Design review of a minibinder against a NifU C-terminal domain protein

The target was the NIF system FeS cluster assembly NifU C-terminal domain-containing protein from Bacteroidota.

Target sequence: MMNKQDIISKVEIGLNKVRPFLQSDGGDVRIVDLSEDGVLKLEFLGNCSSCSMSNMTFKSGIEENVLMEAPEINSIIVTNLTAN

Starting binder sequence: SLLPVELLDAEPIDKNGRQAIFLKIGGLFWMFVADEKKKTVKAFLLSKDFKRAERLYDRVIEAFRNFAKENPKEFGKYAGYRFISPEDWANH

Structure prediction before any mutation:
Amino acid sequence: MMNKQDIISKVEIGLNKVRPFLQSDGGDVRIVDLSEDGVLKLEFLGNCSSCSMSNMTFKSGIEENVLMEAPEINSIIVTNLTAN
Amino acid sequence: SLLPVELLDAEPIDKNGRQAIFLKIGGLFWMFVADEKKKTVKAFLLSKDFKRAERLYDRVIEAFRNFAKENPKEFGKYAGYRFISPEDWANH
Repeated sequence: MMNKQDIISKVEIGLNKVRPFLQSDGGDVRIVDLSEDGVLKLEFLGNCSSCSMSNMTFKSGIEENVLMEAPEINSIIVTNLTAN
Repeated sequence: SLLPVELLDAEPIDKNGRQAIFLKIGGLFWMFVADEKKKTVKAFLLSKDFKRAERLYDRVIEAFRNFAKENPKEFGKYAGYRFISPEDWANH
């Protein structure tokens, strides 16, 4: 049985660990979609939505928190992050 | 002078001695993943000010080690671990 909602709940737990830090910078994050292939799409909001957040350590910190809780995720795409 | 350190949270990652430690150091948010098997601490920056973080990093390491020494039951073993720098400025 597909456990998409179960996986999404675990992803939210991981994201909630970093949300206070994002919110202190005036930003936030939301889940856009989780594909059948385990591709998680995220969207950064507020002050984070237009920033160049291509710095690998910032992206990696968010990814690590998600993967700690939801190891089923195969890859993470941020839909509004620009490379710099 | 040591950067101020505030413990925000700490939690085990798995049964085999990896722990995530969330700290505010130098006004920036960090996650440190301590790995007992490898004797390493890997740093992840959770703040947007990448240039300031890079300038402070050596002082951040010093502040983390002192924090670990001051909290020996929970974090003392990490004081001597090797640090793995964030990849985007640790690439040689």

All structures and effects on binding described here were computed, not measured.

Trial 1. The edit was leucine 45 to asparagine, in the binder's fourth strand, where the leucine had only grazed target Thr57 and Phe58. Predicted binding was stronger, and the edit was kept. The binder shifted, and the backbone of Asn45 formed a hydrogen bond to target Thr57. Binder Met31 gained contact with target Gly61 and binder Phe50 with target Cys48 and Ser50, while binder Ile13 left target Met68. The smaller, polar side chain may have let the strand settle against the target.

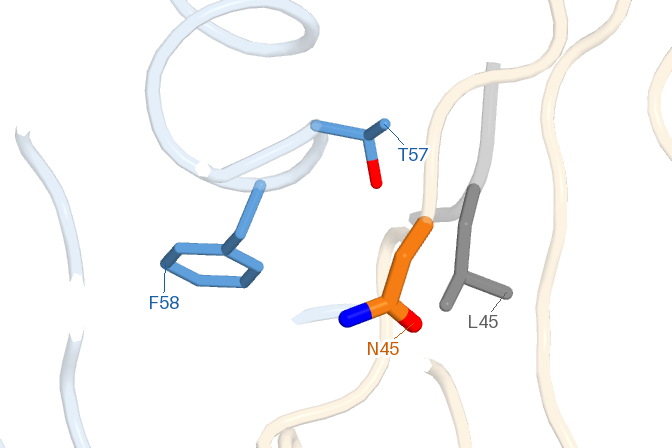
Leucine 45 to asparagine beside target Thr57 and Phe58, with the old side chain gray, the new one orange and target residues blue. Dashes in these pictures mark polar contacts in a single prediction; the description keeps to bonds found in a majority of the models.

Trial 2. Two edits were made in the same strand, phenylalanine 44 to tyrosine and asparagine 45 to alanine. Phe44 had lain against target Ser60, Gly61 and Glu64, and Asn45 had made the backbone hydrogen bond to target Thr57. Computed binding went down relative to the best design so far, and both edits were dropped. The variant could not be placed reliably on the target, which left no contacts to explain the loss.

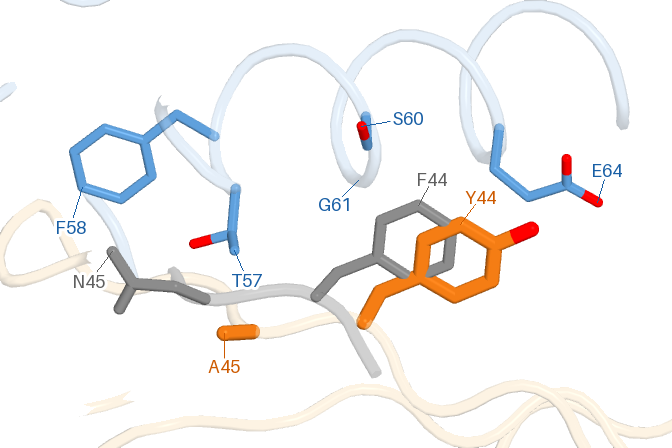
Phenylalanine 44 to tyrosine and asparagine 45 to alanine, with target Thr57, Phe58, Ser60, Gly61 and Glu64.

Trial 3. Glutamate 11 to leucine was paired with tyrosine 57 to asparagine. Glu11, in a binder loop, had formed a salt bridge with target Lys17, while Tyr57, in the binder's first helix, had no lasting target contact. The pair was predicted to be highly damaging and was discarded. No trustworthy binding arrangement emerged. Leucine cannot form a salt bridge, which may have mattered, but the tyrosine edit could also have contributed.

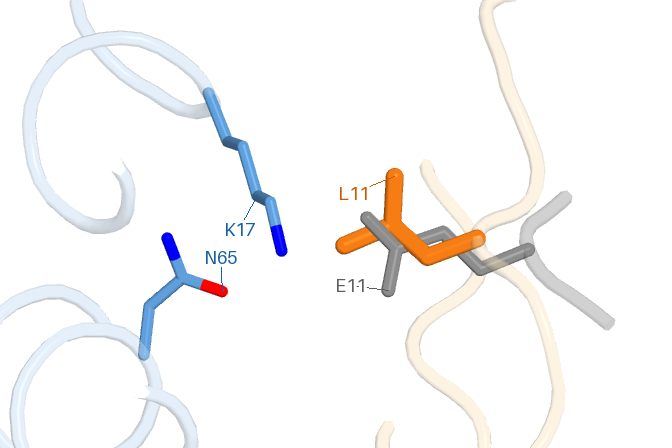
Glutamate 11 to leucine, with target Lys17 and Asn65.

Trial 4. The edit was phenylalanine 29 to leucine, in the binder's third strand, where the ring had rested on the target helix carrying Phe21 and Ser24. It was predicted to diminish binding greatly and was rejected. The binder's position became uncertain. Since leucine is also hydrophobic, the site probably needed the size or flat face of an aromatic ring.

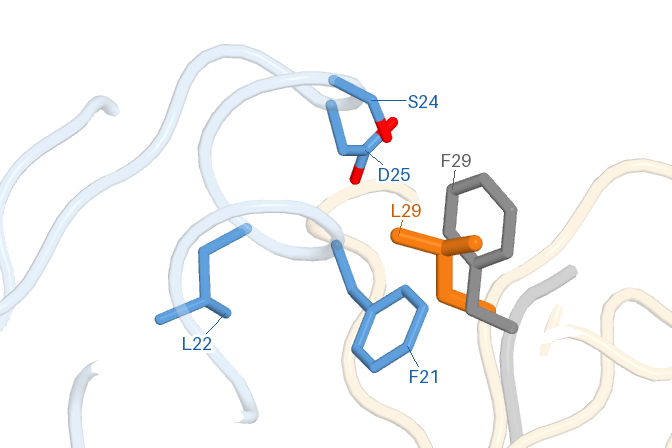
Phenylalanine 29 to leucine, with target Phe21, Leu22, Ser24 and Asp25.

Trial 5. Leucine 8 to lysine, in the binder's first strand, came with leucine 23 to valine, in the second. Leu8 had touched target Phe21, and Leu23 had made no persistent contact with the target. Together they were predicted to boost binding, and both were carried forward. Lys8 still lay against target Phe21, as its long hydrocarbon stem allows, Val23 stayed out of the interface, and binder Phe50 picked up target Ser54. These small differences did not clearly explain the gain.

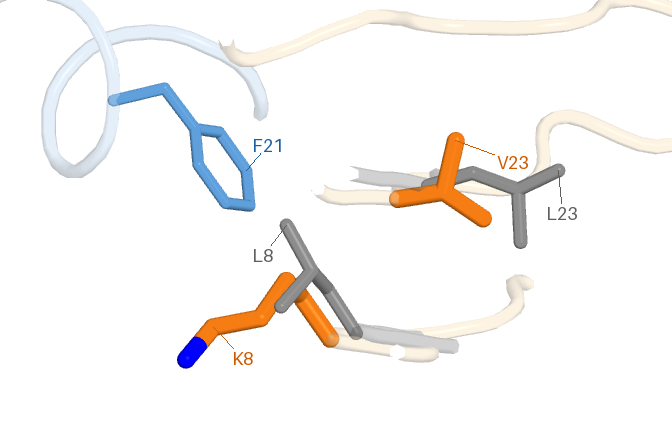
Leucine 8 to lysine and leucine 23 to valine, with target Phe21.

Trial 6. Two binder loop edits, aspartate 14 to threonine and aspartate 49 to alanine, removed negative charges. Asp14 had only brushed target Met68, and Asp49 target Asp25. The pair was predicted to be tolerated, with essentially no change, and was not adopted. Neither replacement kept a regular target contact, suggesting that these positions were peripheral.

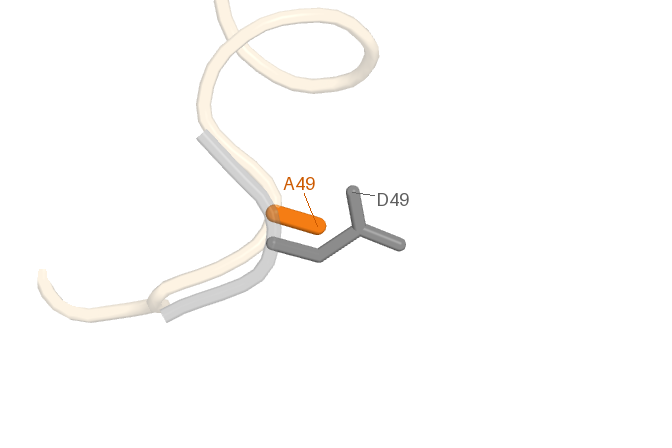
Aspartate 49 to alanine, with no target residue near enough to draw.

Trial 7. The edits were alanine 20 to serine, in the binder's second strand, and lysine 48 to phenylalanine, in the loop after the fourth. Ala20 had no sustained target contact, whereas Lys48 had leaned on target Asp25 and hydrogen-bonded with it. The edits were predicted to stabilize the complex and joined the best design so far. Phe48 kept its backbone hydrogen bond to Asp25 and nestled among target Leu22, Asp25, Gly27, Asn47, Cys48 and Phe58, while Ser20 just reached target Met68. Binder Val33 gained target Met68, and binder Asn45 drew into backbone-to-backbone hydrogen bonding with target Thr57, although binder Phe50 left target Cys51 and Ser54. The ring filling a partly hydrophobic pocket was the likeliest cause, but it was not tested alone.

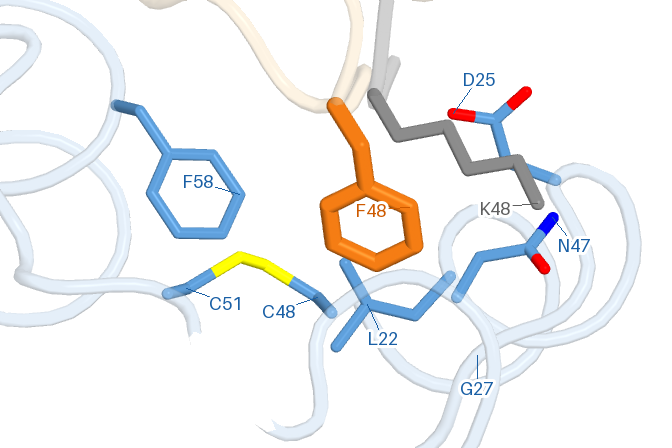
Lysine 48 to phenylalanine, with target Leu22, Asp25, Gly27, Asn47, Cys48, Cys51 and Phe58.

Trial 8. Arginine 18 to isoleucine and methionine 31 to leucine altered the binder's second and third strands. Arg18 had lain against target Met68, and Met31 against target Gly61 and Asn65. Predicted binding was weaker, so neither was kept. Both replacements made only glancing contact with those partners, though binder Phe50 regained target Cys51. The shorter, branched side chains probably lacked the reach to cover this target helix.

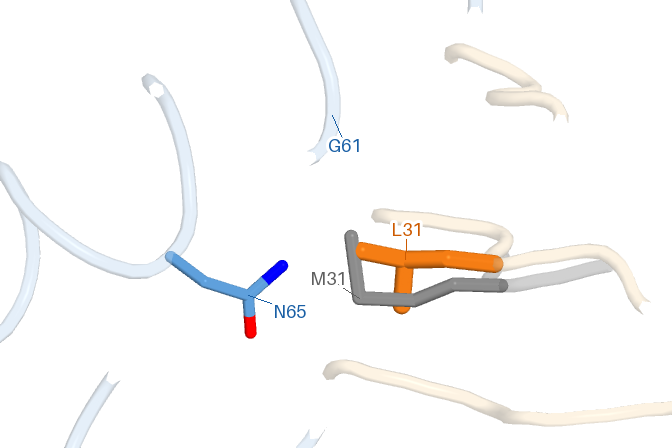
Methionine 31 to leucine, with target Gly61 and Asn65.

Trial 9. The edit was phenylalanine 22 to leucine, in the binder's second strand, where the ring had met target Phe21. Computed binding fell sharply, and the phenylalanine was retained. The new leucine still touched target Phe21, but binder Arg18 lost target Met68 and binder Phe29 lost target Ser24. The ring may have both paired well with Phe21 and braced its neighbors in the binder.

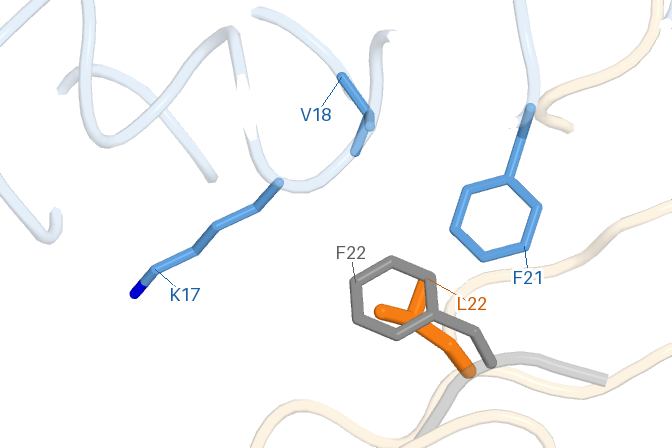
Phenylalanine 22 to leucine, with target Lys17, Val18 and Phe21.

Trial 10. Phenylalanine 44 to glutamate changed the binder residue that covered target Ser60, Gly61 and Glu64. This was predicted to destabilize the complex severely and was discarded. No dependable arrangement was found for the variant. A glycine leaves a flat patch on a helix that suits a ring, and glutamate probably gave up that fit while bringing a negative charge near target Glu64.

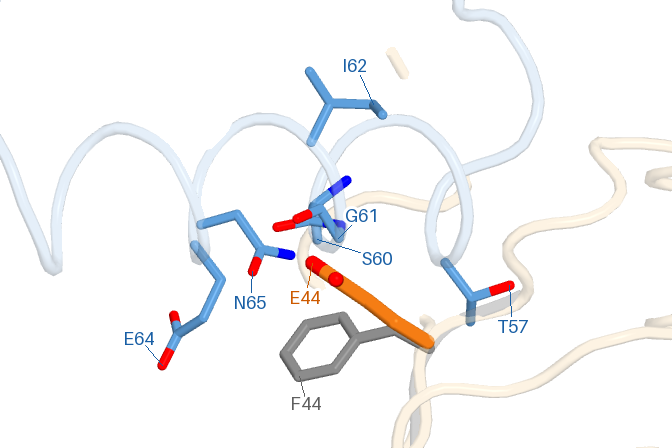
Phenylalanine 44 to glutamate, laid onto the earlier design's pose, with target Thr57, Ser60, Gly61, Ile62, Glu64 and Asn65.

Trial 11. Valine 33 to alanine, in the binder's third strand, was combined with alanine 43 to glutamate, in the fourth. Val33 had contacted target Met68, and Ala43 had skimmed target Thr57. Predicted binding was much weaker, and both edits were set aside. Ala33 scarcely reached target Glu64 and Met68, and Glu43 found no stable partner. Binder Met31 slid from target Gly61 to Glu64, and binder Asn45 lost its packing and backbone-to-backbone bond with target Thr57. Lost hydrophobic bulk, the added charge or both may have unseated the sheet.

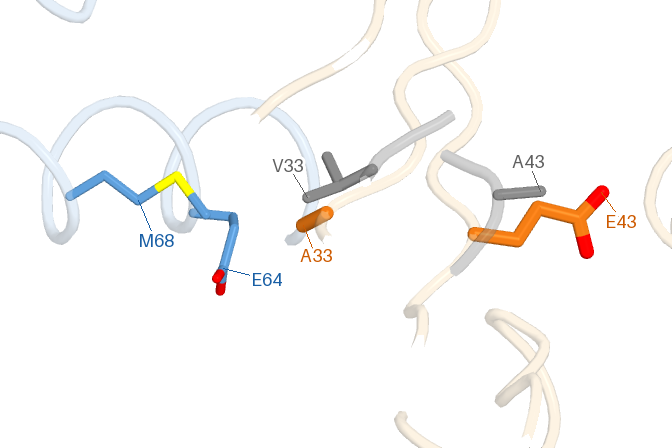
Valine 33 to alanine and alanine 43 to glutamate, with target Glu64 and Met68.

Trial 12. Phenylalanine 44 to tyrosine and asparagine 45 to alanine were tried again, on the updated binder. Phe44 still covered target Ser60, Gly61 and Glu64. Asn45 by now hydrogen-bonded to target Asn55 as well as the Thr57 backbone, and packed against Thr57 and Phe58. The pair was predicted to diminish binding and was again dropped. Tyr44 kept the ring's contacts, but Ala45 retained only a backbone hydrogen bond to target Thr57. Binder Glu54 lost its hydrogen bond to target Asn55, and binder Phe29 left target Ser24. This pointed toward the missing asparagine side chain, without ruling out a cost from the tyrosine hydroxyl.

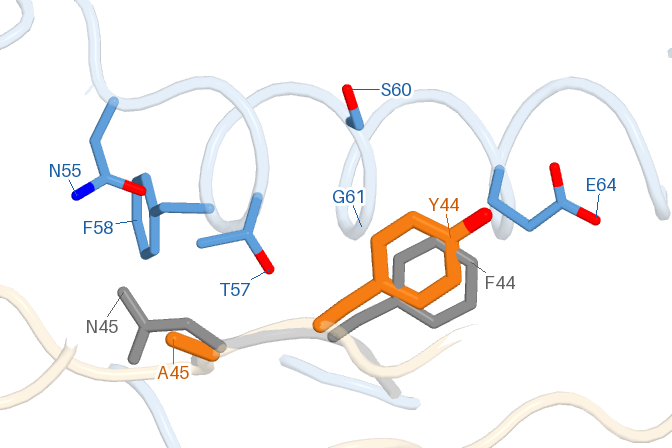
Phenylalanine 44 to tyrosine and asparagine 45 to alanine, with target Asn55, Thr57, Phe58, Ser60, Gly61 and Glu64.

Trial 13. The edits were valine 41 to isoleucine, in the binder's fourth strand, and tryptophan 89 to tyrosine, in its third helix. Val41 had no regular target contact, and Trp89 had rested on target Thr57 and Ser60. They were predicted to be advantageous and became part of the best design so far. Tyr89 kept the same partners, and Ile41 remained off the interface. Beside them, binder Lys42 formed a salt bridge with target Glu64 and binder Ala90 reached target Met56. The smaller ring may have let the helix sit closer, or the isoleucine may have adjusted the strand.

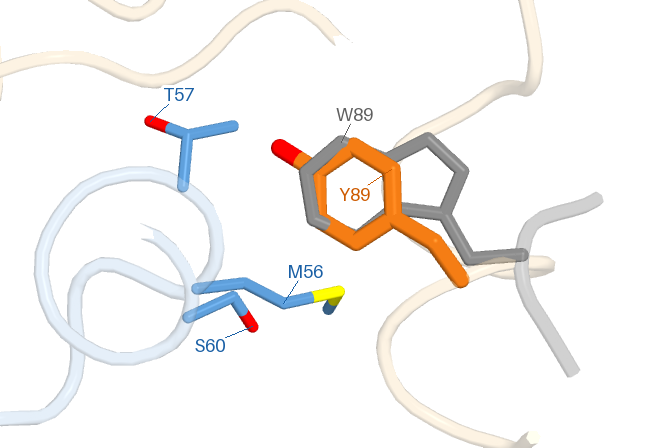
Tryptophan 89 to tyrosine, with target Met56, Thr57 and Ser60.

Trial 14. Asparagine 45 to glutamine accompanied proline 86 to alanine. Asn45 had engaged target Asn55, Thr57 and Phe58, and Pro86, in the binder's third helix, had sat against target Met56 and Thr57. Computed binding went down steeply, and neither edit survived. Gln45 still hydrogen-bonded to target Asn55 and touched Phe58 but lost Thr57, and Ala86 lost target Met56. Binder Ser47 gained a hydrogen bond to target Asp25, and binder Phe48 traded target Leu22 for target Phe44. Binder Glu54 and Tyr57 lost target Asn55 and Thr57, respectively. Glutamine may have been too long for close backbone pairing, though removing the proline could have been just as important.

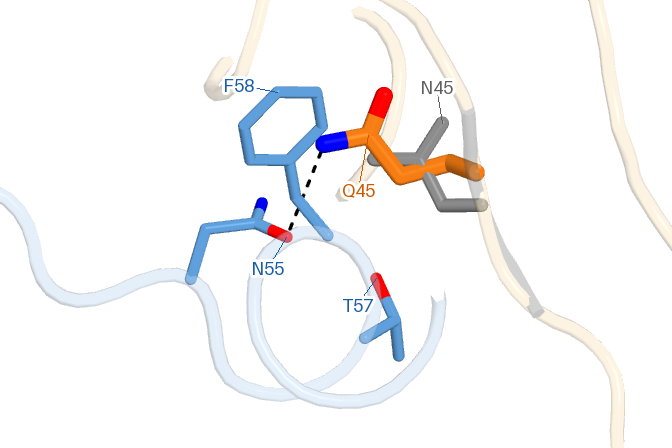
Asparagine 45 to glutamine, with target Asn55, Thr57 and Phe58.

Trial 15. Tyrosine 57 to asparagine was made alone, at a point when this binder tyrosine had come to rest on target Thr57. The edit was predicted to destabilize the complex and was not kept. The new asparagine had no lasting target contact. Binder Asn45 lost target Phe58 and its backbone-to-backbone bond with Thr57, and binder Phe48 lost target Leu22. The tyrosine probably supported this part of the binder, so the loss in trial 3 could not be assigned to Glu11 alone.

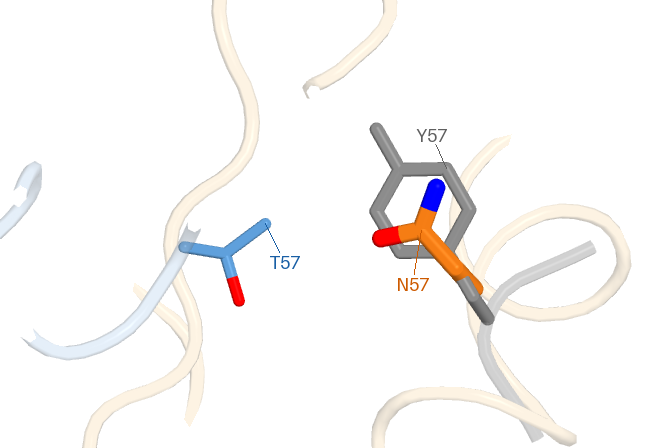
Binder tyrosine 57 to asparagine, with target Thr57.

Trial 16. The edit was glutamate 36 to valine, in a binder loop with no consistent target contact. Predicted binding was about the same, and the glutamate stayed. Valine did not engage the target either, which probably explained why the lost charge mattered so little.

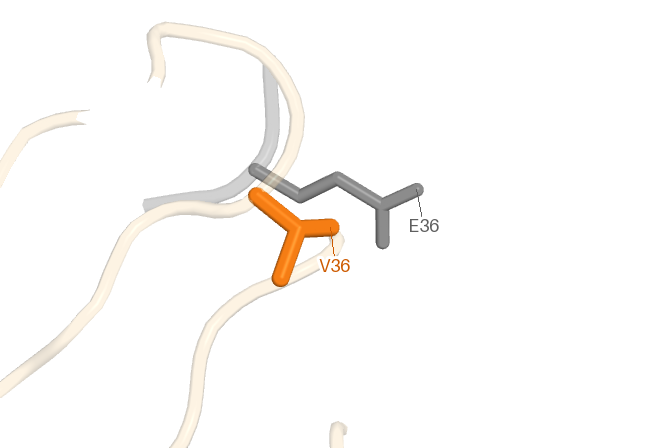
Glutamate 36 to valine, with no target residue close enough to show.

Trial 17. Glutamate 36 to valine was repeated with arginine 55 to lysine, in the binder's first helix. Neither original residue had held a contact with the target. The pair was predicted to be neutral and was not adopted. Both replacements stayed clear of the interface, and lysine preserved the positive charge, so there was probably little to disturb binding.

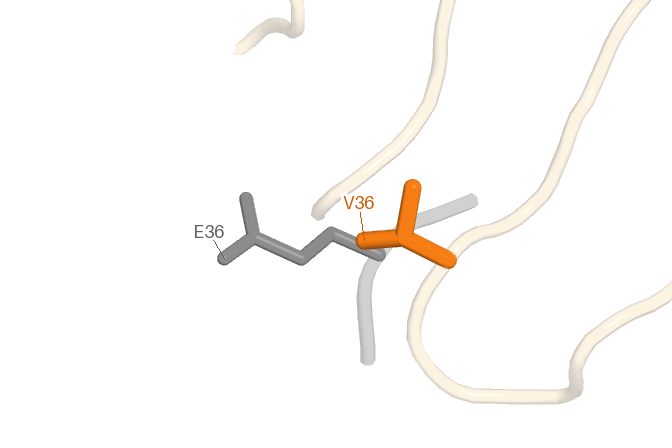
Glutamate 36 to valine, with no target residue within drawing range.

The best design overall came from trial 13 and carried the new residues Lys8, Ser20, Val23, Ile41, Asn45, Phe48 and Tyr89. Its predicted binding was far stronger than that of the starting design, and its interface was modelled with confidence.

Final binder sequence: SLLPVELKDAEPIDKNGRQSIFVKIGGLFWMFVADEKKKTIKAFNLSFDFKRAERLYDRVIEAFRNFAKENPKEFGKYAGYRFISPEDYANH

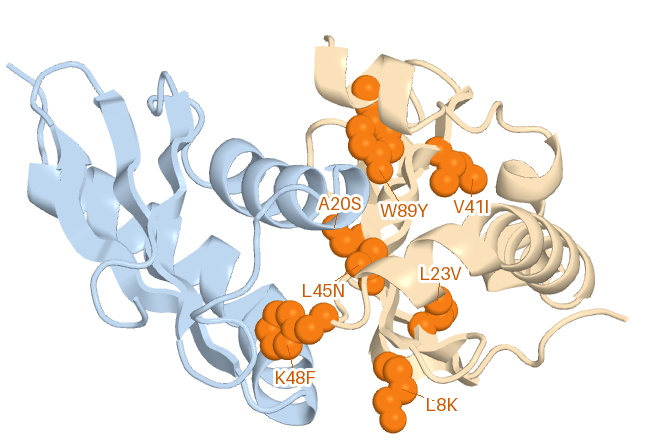
The whole final complex, with the target pale blue, the binder pale orange and side chains that differ from the start as orange spheres.

The predictions favored aromatic cover for both contacted target helices. Binder Phe22 and Phe29 met target Phe21, and leucine was a poor substitute for either. Binder Phe44 lay over target Gly61, where an acidic side chain should be avoided. Binder Leu46 added hydrophobic packing on target Val18 and Phe21, though it was never varied. Phenylalanine was also favored at binder position 48, by the pocket around target Leu22 and Phe58, although it arrived with another edit.

Near target Asn55 and Thr57, the predictions favored a compact polar residue at binder position 45. Asparagine outperformed leucine, and the paired edits containing alanine or glutamine fared worse. Binder Tyr57 appeared to support this region, with binder Pro86 and Tyr89 also resting on target Thr57.

Around the rim, the favored design kept long side chains at binder positions 18 and 31, valine at 33 and alanine at 43, and matched charges through binder Glu11 with target Lys17 and binder Lys42 with target Glu64. The evidence for these came from paired edits or contacts alone. Edits at binder positions 14, 36, 49 and 55 made little predicted difference. Above all, the predictions favored keeping the aromatic rings and the close backbone contact with target Thr57, and avoiding smaller or acidic replacements on that face.